Client: Which surface of the target does the binder cover? The target is ribosomal RNA small subunit methyltransferase E from Bacteroidota, and the binder is a 72-residue minibinder.

Target: MFLFYAPDITENVYTLPETESRHCIKALRLKCGDQILLTDGKGNLFDACIIDDTISHCSLKIVKRQYVGNNFPYHLHMAVAPTKNSDRYEWFAEKAVEIGISEITALICKNSEKTHLKSKRLERVFIAALKQSLRCVLPTFNPETSFTHLVKTAKETQKFIAYCGEEENLLPLLQHICQRNTDTLVLIGPEGDFTPQEISLAKECGFIPVSLGKSRLRTETAALVACNTVHFVNQ

Starting binder: DEEEERRAERIEELLQELARMIEEGRPWAEALAKWQEINREVQAGSPEVFRKFQDFLYAGARAIDELYERQQ

This is the structural model for those sequences.
């Protein structure tokens, strides 16, 4: 079963763009009468039948439309500091879509790396992961957003800031205090961690300090662990 | 004002309830739900309400964490 991305479906006949058409007909060797799936990335799943198998412009008849949304009833937002290499951030993004995520923000902290994250490249990463995982909702990506702006404007009901606790100040584990079925924001800092001033400001804005465990984790690893932990609490 | 005072009184009552639940050894999930109710009330209040209760909120989070460990 193959899922294709079709953000602009408006009628009951849809023609794949040339690149997707060649993939469908030539690479996958599908032909008239064969069925495929489409998603608009907005929560809709379409059952379609091939009615023209011309390699350059495969046409499909839409035979069923249904809204499936996400398979989780809460909004999960990860605000994650840029990594030294953008490939590590893209790895996180890819895996987060597979696990399930609603929103990703590139969080600019005092100690953040200066790596620029390109929204169009991340969108391609999201689309590829969405198709591989048979998901129907693309996450929202927010480009570089200052720490101060994010914490002062965050609207999620449940907000956490994850960092390594001092030996004298053991932080509660995320999985032990995370509420089920609740819109959630988790902040993940750069390799140099959050500053005491950043932590203090987040606390004033309603963020709860948490630990992700005793192991020191790279930023992209911590982000994925936090993302997965929220889903496990909800199972 | 009166609304903020009523919220503070409600938070104090919830904190007392949480303390009793932990002392009685109630299941971790039930105590967590109570703590999360407290967290929602604190966050819905003014910055002044938050400052008044933030230390209790964090102490509660640590107590929930410890309760989980005891019940394993």
């Amino acid at each position: 079963m193959f899922l294709f991305y079709a953000p602009d479906i408006t009628e009951n006949v849809y023609t794949l763009p040339e690149t997707e058409s060649r993939h469908c007909i030539k690479a996958l060797r599908l032909k008239c009468g064969d069925q495929i799936l489409l998603t608009d990335g907005k929560g809709n799943l379409f059952d379609a039948c091939i009615i023209d198998d011309t390699i350059s412009h495969c046409s499909l008849k839409i035979v069923k439309r249904q809204y499936v949304g996400n398979n989780f009833p809460y909004h999960l937002h990860m605000a994650v500091a840029p990594t030294k290499n953008s490939d590590r951030y893209e790895w996180f993004a890819e895996k987060a879509v597979e696990i399930g995520i609603s929103e990703i923000t590139a969080l600019i902290c005092k100690n953040s790396e200066k790596t620029h994250l390109k929204s169009k490249r991340l969108e391609r990463v999201f689309i590829a992961a969405l198709k591989q995982s048979l998901r129907c909702v693309l996450p929202t990506f927010n480009p570089e957003t200052s720490f101060t702006h994010l914490v002062k404007t965050a609207k999620e009901t449940q907000k956490f800031i994850a960092y390594c606790g001092e030996e004298e100040n053991l932080l509660p584990l995320l999985q032990h205090i995370c509420q089920r079925n609740t819109d959630t924001l988790v902040l993940i800092g750069p390799e140099g961690d959050f500053t005491p001033q950043e932590i203090s400001l987040a606390k004033e804005c309603g963020f709860i300090p948490v630990s992700l465990g005793k192991s020191r984790l790279r930023t992209e690893t911590a982000a994925l662990v936090a993302c997965n932990t929220v889903h496990f609490v909800n199972q | 004002d009166e609304e903020e005072e009523r919220r503070a009184e409600r938070i104090e009552e919830l904190l007392q309830e949480l303390a009793r639940m932990i002392e009685e050894g109630r299941p971790w999930a039930e105590a967590l739900a109570k703590w999360q109710e407290i967290n929602r009330e604190v966050q819905a209040g003014s910055p002044e309400v938050f400052r008044k209760f933030q230390d209790f909120l964090y102490a509660g989070a640590r107590a929930i964490d410890e309760l989980y460990e005891r019940q394993q």

Consultant: It covers the loop and short helix from L170 to Q179, and the neighbouring stretch from K203 to P209. All structures and binding effects here are computed, not measured. Residues numbered above 72 are always the target's.

The binder's second and third helices surround the target's I177 with L32, W35, A61 and I64, and meet H176 with W28, D65 and Y68. Binder L57 and Y58 lie against I208, while F50 covers K203 and E204. Each trial is compared with the reference, the best design so far.

Client: In the first trial, do L57I and D65L make the binder less sticky?

Consultant: Yes, it is predicted to be far less sticky. In the third helix, L57 rests on the target's I208, and D65 hydrogen-bonds to H176 and the L173 backbone. Leucine cannot make those bonds, and isoleucine suits a helix less well. Either could matter, but the variant has no reliable placement from which to read new contacts.

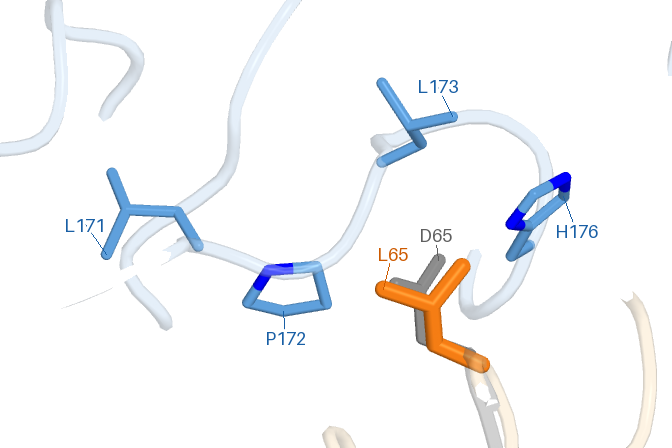
D65L laid onto the reference pose near L171, P172, L173 and H176, with the old side chain gray, the new one orange and target residues blue. Dashes in these pictures mark polar contacts in a single prediction; a bond that most other predictions lack is treated as absent in the text.

Client: Does N39F with Q43W retain, exceed or fall short of the reference's binding?

Consultant: It falls far short in the prediction, and its position is uncertain. In the second helix, N39 only grazes the target's I208, while Q43 hydrogen-bonds to the G206 backbone. Two large rings may crowd this edge and displace that bond.

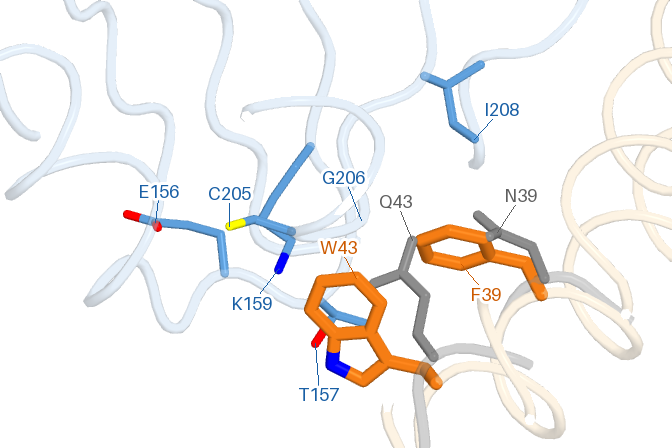
Q43W and N39F laid onto the reference pose near K159, G206 and I208.

Client: Do R40Q and Y68F cost us any binding?

Consultant: Yes, the predicted loss is large. Binder R40 hydrogen-bonds to Q179, and Y68 leans on H176. Glutamine gives up reach and charge, and phenylalanine gives up a hydroxyl. With no dependable model of the complex, these modest changes leave the size of the loss unexplained.

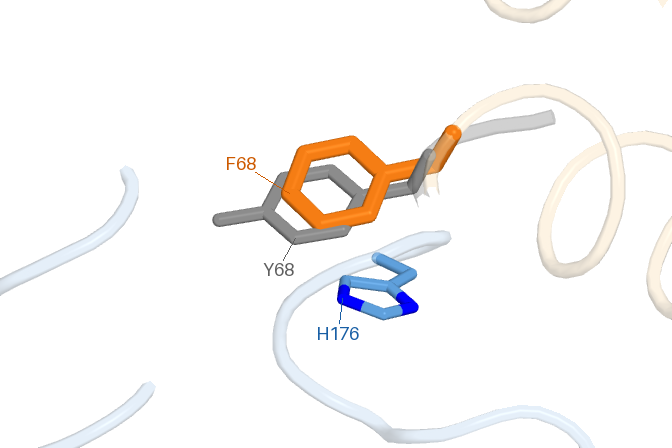
Y68F beside the target's H176.

Client: How does R62L with D65E compare with the reference in affinity?

Consultant: Its predicted affinity is lower, and its placement is doubtful. Binder R62 only brushes L170 and P172, and leucine removes its charge. Glutamate keeps the charge of D65 but is longer, so it may overshoot the L173 backbone and H176.

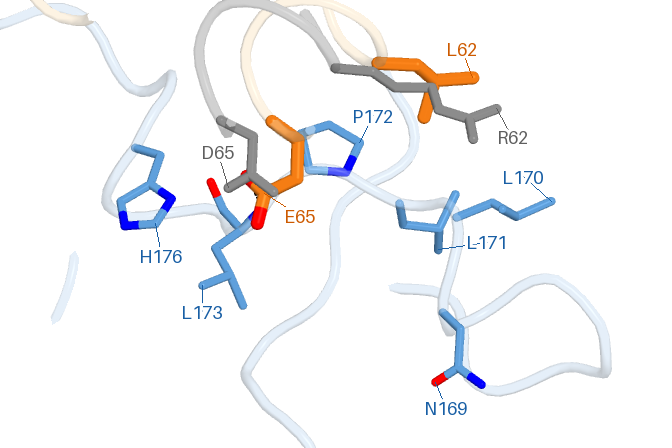
D65E and R62L near L170, P172, L173 and H176.

Client: What do L32F and E69Q do to binding?

Consultant: They sharply weaken predicted binding. Binder L32 sits against I177, while E69, late in the third helix, hardly reaches H176. A rigid ring may fit poorly at 32, but no trustworthy pose confirms that or clears the lost charge at 69.

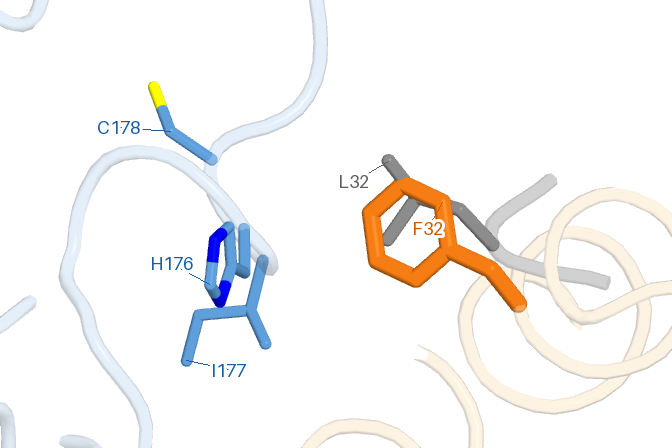
L32F near H176, I177 and C178.

Client: Do N39H and L57F strengthen or weaken the complex?

Consultant: They weaken the modelled complex greatly, leaving the binder without a settled position. N39 and L57 approach the target's I208 from different helices, and both mutations add rings. As with N39F, there may be too little room.

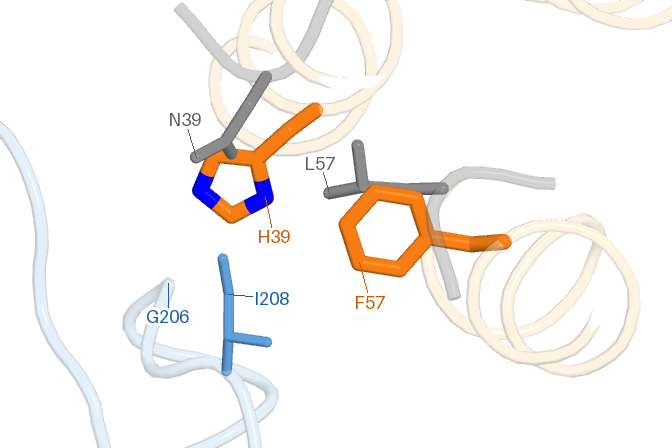
N39H and L57F near G206 and I208.

Client: With L32E and R62S, does the binder become less sticky?

Consultant: Yes, much less by prediction, and the new contacts cannot be trusted. Glutamate puts a negative charge where L32 meets the hydrophobic I177, and serine probably cannot reach L170 and P172 as R62 does. Either could contribute.

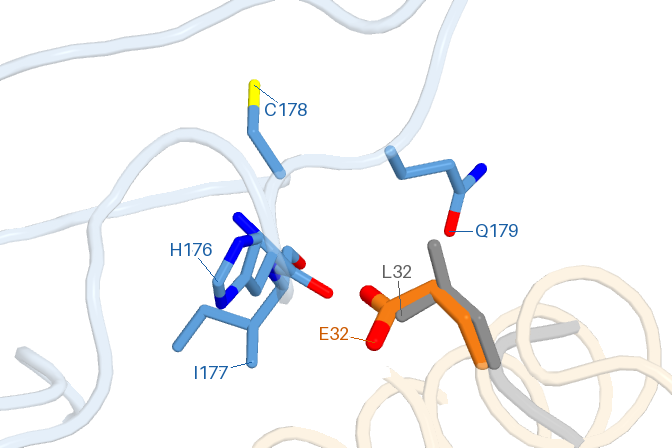
L32E laid onto the reference pose near H176, I177, C178 and Q179.

Client: Does Y58H with R62K retain the reference's binding?

Consultant: It is predicted to fall short, with an unresolved pose. Binder Y58 spreads across K203, I208 and P209, and the smaller, more polar histidine may cover that patch less well. Lysine keeps the charge of R62 but offers fewer hydrogen-bond donors.

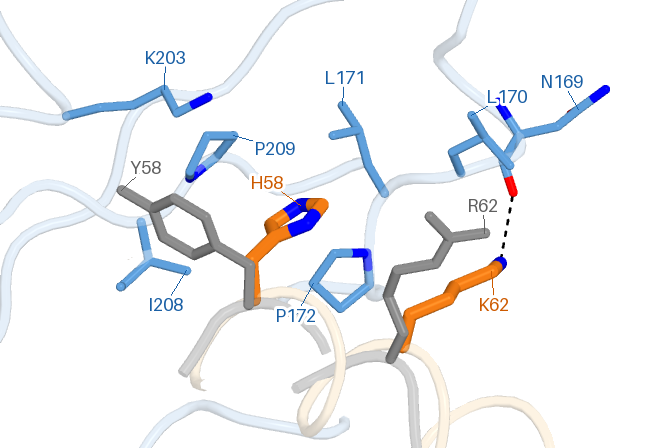
Y58H and R62K near L170, P172, K203, I208 and P209.

Client: Do F50S and L57F cost us anything?

Consultant: Yes, computed binding drops. Serine removes the binder ring lying over K203 and E204, while phenylalanine again enlarges the residue facing I208. The binder is not placed reliably enough to separate lost coverage from crowding.

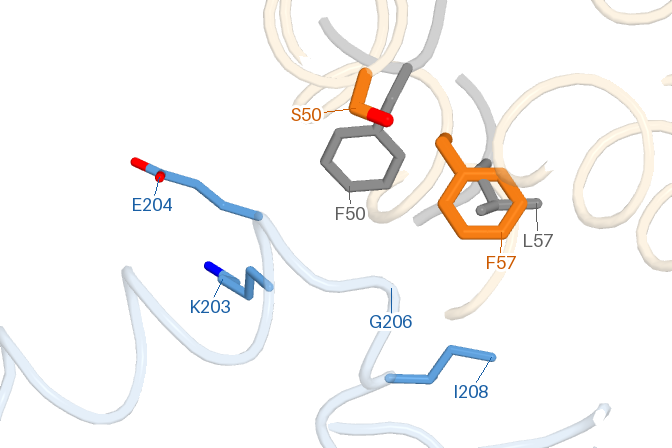
F50S and L57F near K203, E204, G206 and I208.

Client: How does Y58F with D65S compare in affinity?

Consultant: It outperforms the reference in the prediction. Binder F58 keeps tyrosine's contacts with K203, I208 and P209, so the hydroxyl seems dispensable. S65 keeps aspartate's hydrogen bonds to H176 and the L173 backbone, stays against P172, and now also nestles against H176. Alongside the leucine and glutamate trials, this suggests that 65 suits a short polar side chain. Neither mutation can take sole credit, and both carry into the new reference.

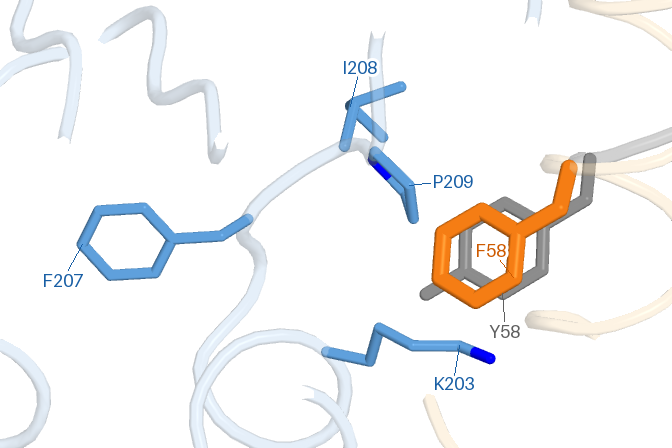
Y58F near K203, F207, I208 and P209.

Client: What do L32R and Q36F do to binding?

Consultant: They strengthen predicted binding greatly. In this reference, binder Q36 lies against Q179 alone, whereas F36 spans I177, C178 and Q179. R32 gives up leucine's contact with I177 and only skims Q175, H176 and C178. The ring plausibly takes over covering I177, letting a flexible, charged side chain occupy the rim, though the two effects are not separated. Both mutations join the reference.

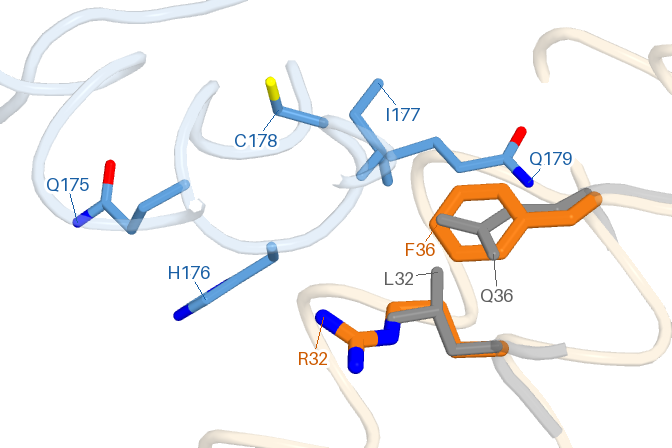
Q36F and L32R along Q175, H176, I177, C178 and Q179.

Client: Do W35F and Q43M strengthen or weaken the complex?

Consultant: They weaken it severely in the model, and no convincing arrangement emerges. Binder W35 bridges I177 and I208, which a smaller ring may fail to do. Methionine cannot replace the hydrogen bond from Q43 to the G206 backbone.

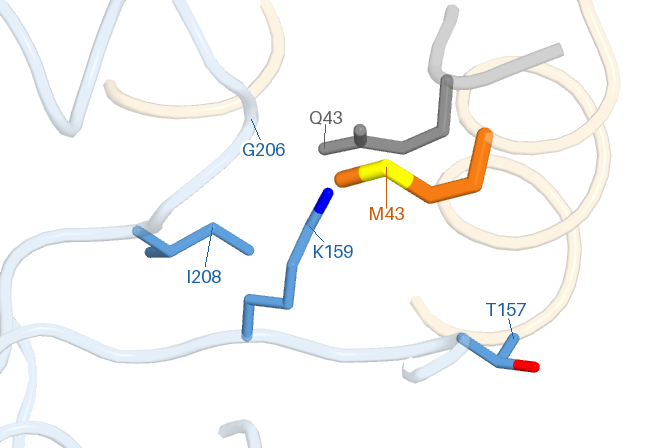
Q43M near T157, K159, G206 and I208.

Client: Do L57P and F58Y make the binder less sticky?

Consultant: Yes, far less in the prediction. Binder P57 still meets I208, but Y58 trades K203 and I208 for L171, keeping P209. Elsewhere, S65 loses its bond to the L173 backbone, I64 leaves I177, and Q43 no longer lies snugly on G206, although R32 gains a bond to the H176 backbone. Tyrosine makes the full contact at 58 in the starting design, so the likelier cause is proline, which lacks a backbone NH and may distort the third helix.

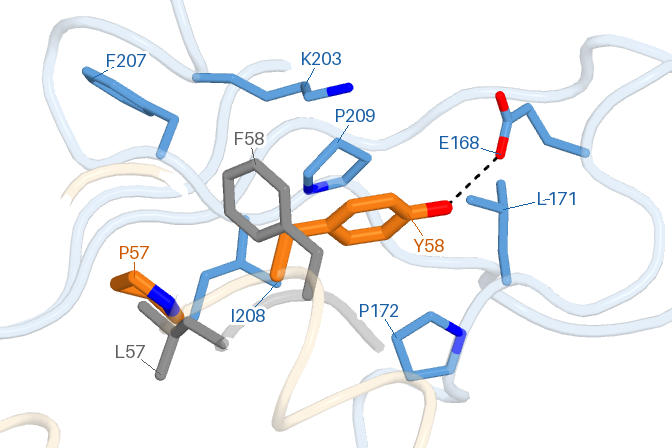
F58Y and L57P near L171, K203, I208 and P209.

Client: Does F36Y with A61P retain, exceed or fall short of the reference's binding?

Consultant: It is predicted to fall far short, with no secure pose. Binder A61 tucks against P172 and I177, and proline there may bend the helix at the centre of the interface. The hydroxyl added to the ring covering I177 through Q179 could also be unwelcome.

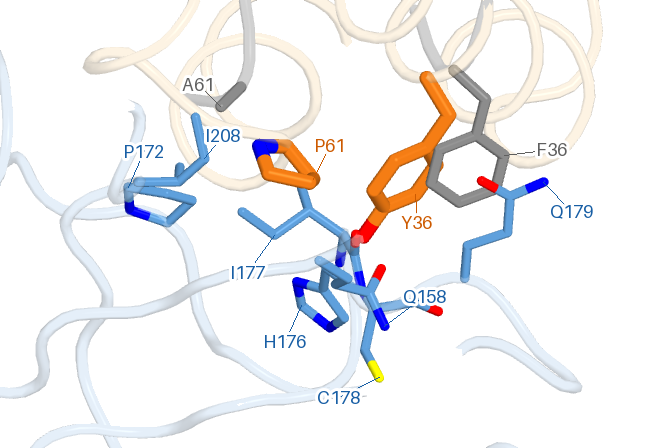
F36Y and A61P laid onto the reference pose near P172, I177, C178 and Q179.

Client: Do F50H and Q54S cost us any binding?

Consultant: No, predicted binding improves. Binder F50 lies over K203, E204 and G206, whereas H50 settles against C205 and hydrogen-bonds to its backbone. S54, like the glutamine it replaces, makes only glancing contact with K203 and E204. Elsewhere, binder D55 gains a salt bridge with K203, Q43 gains a hydrogen bond to K159, and F58 exchanges I208 for L171. A polar ring and a smaller neighbour may together let this end fit the charged surface better. Both carry into the reference.

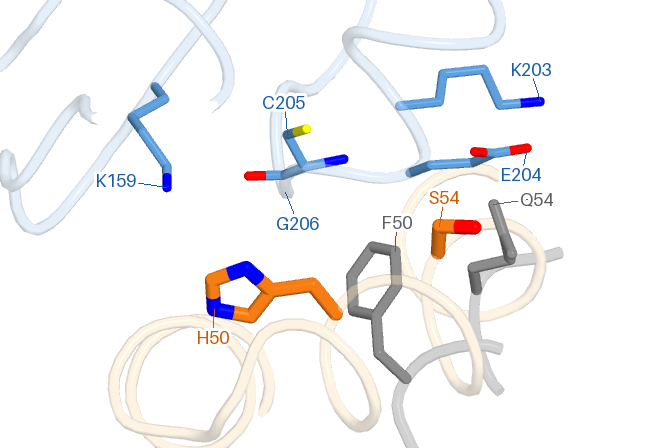
F50H and Q54S near K159, K203, E204, C205 and G206.

Client: How does F36M with F58M compare in affinity?

Consultant: Its expected affinity is far below the reference's. Binder M36 keeps I177 and Q179 but loses C178, while M58 keeps L171, P172 and P209 but loses K203. I64 slips off I177, and S65 fits less closely against H176. New bonds from R32 to the H176 and C178 backbones, and contact between H50 and G206, do not make up for it. Flexible methionine probably supports these patches less well than flat rings do.

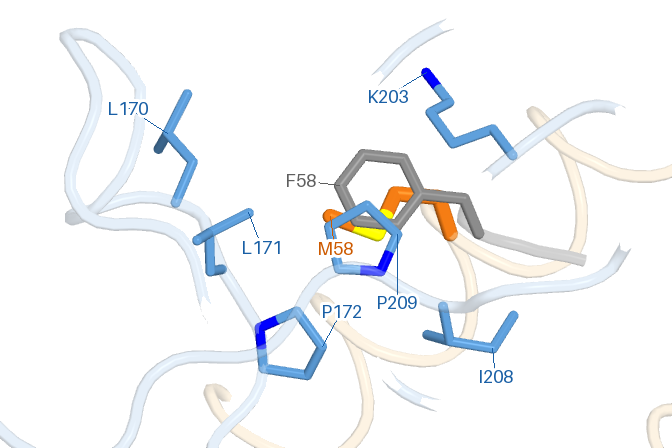
F58M near L171, P172, K203, I208 and P209.

Client: Which design is best overall?

Consultant: The one carrying L32R, Q36F, F50H, Q54S, Y58F and D65S. It is predicted to bind far better than the start, and its interface is modelled with confidence.

Its sequence: DEEEERRAERIEELLQELARMIEEGRPWAEARAKWFEINREVQAGSPEVHRKFSDFLFAGARAISELYERQQ

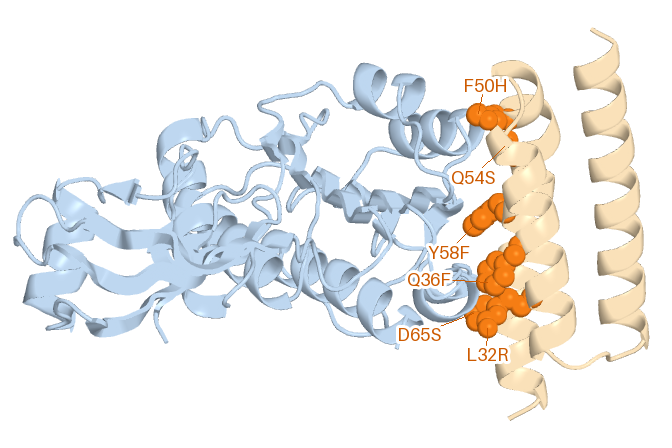
The whole final complex, with the target pale blue, the binder pale orange and side chains that differ from the start as orange spheres.

Client: What does this target want from a binder?

Consultant: The predictions favor a hydrophobic centre over the target's P172, I177, I208 and P209. The binder supplies it with aromatic W35, F36 and F58, aliphatic L57 and I64, and a small A61, while W28 and Y68 flank H176.

Around that centre, they favor polar groups of suitable reach: serine at 65 for H176 and the L173 backbone, glutamine at 43 for K159 and the G206 backbone, and histidine at 50 for the C205 backbone. Binder R40 pairs with Q179, D55 with K203, and R62 with the L170 backbone.

Because the mutations come in pairs, each warning is an inference. The predictions disfavor proline within the third helix, rings at 39 or 57, longer side chains at 65, hydrophobic replacements at 43, and giving up the rings at 36 and 58.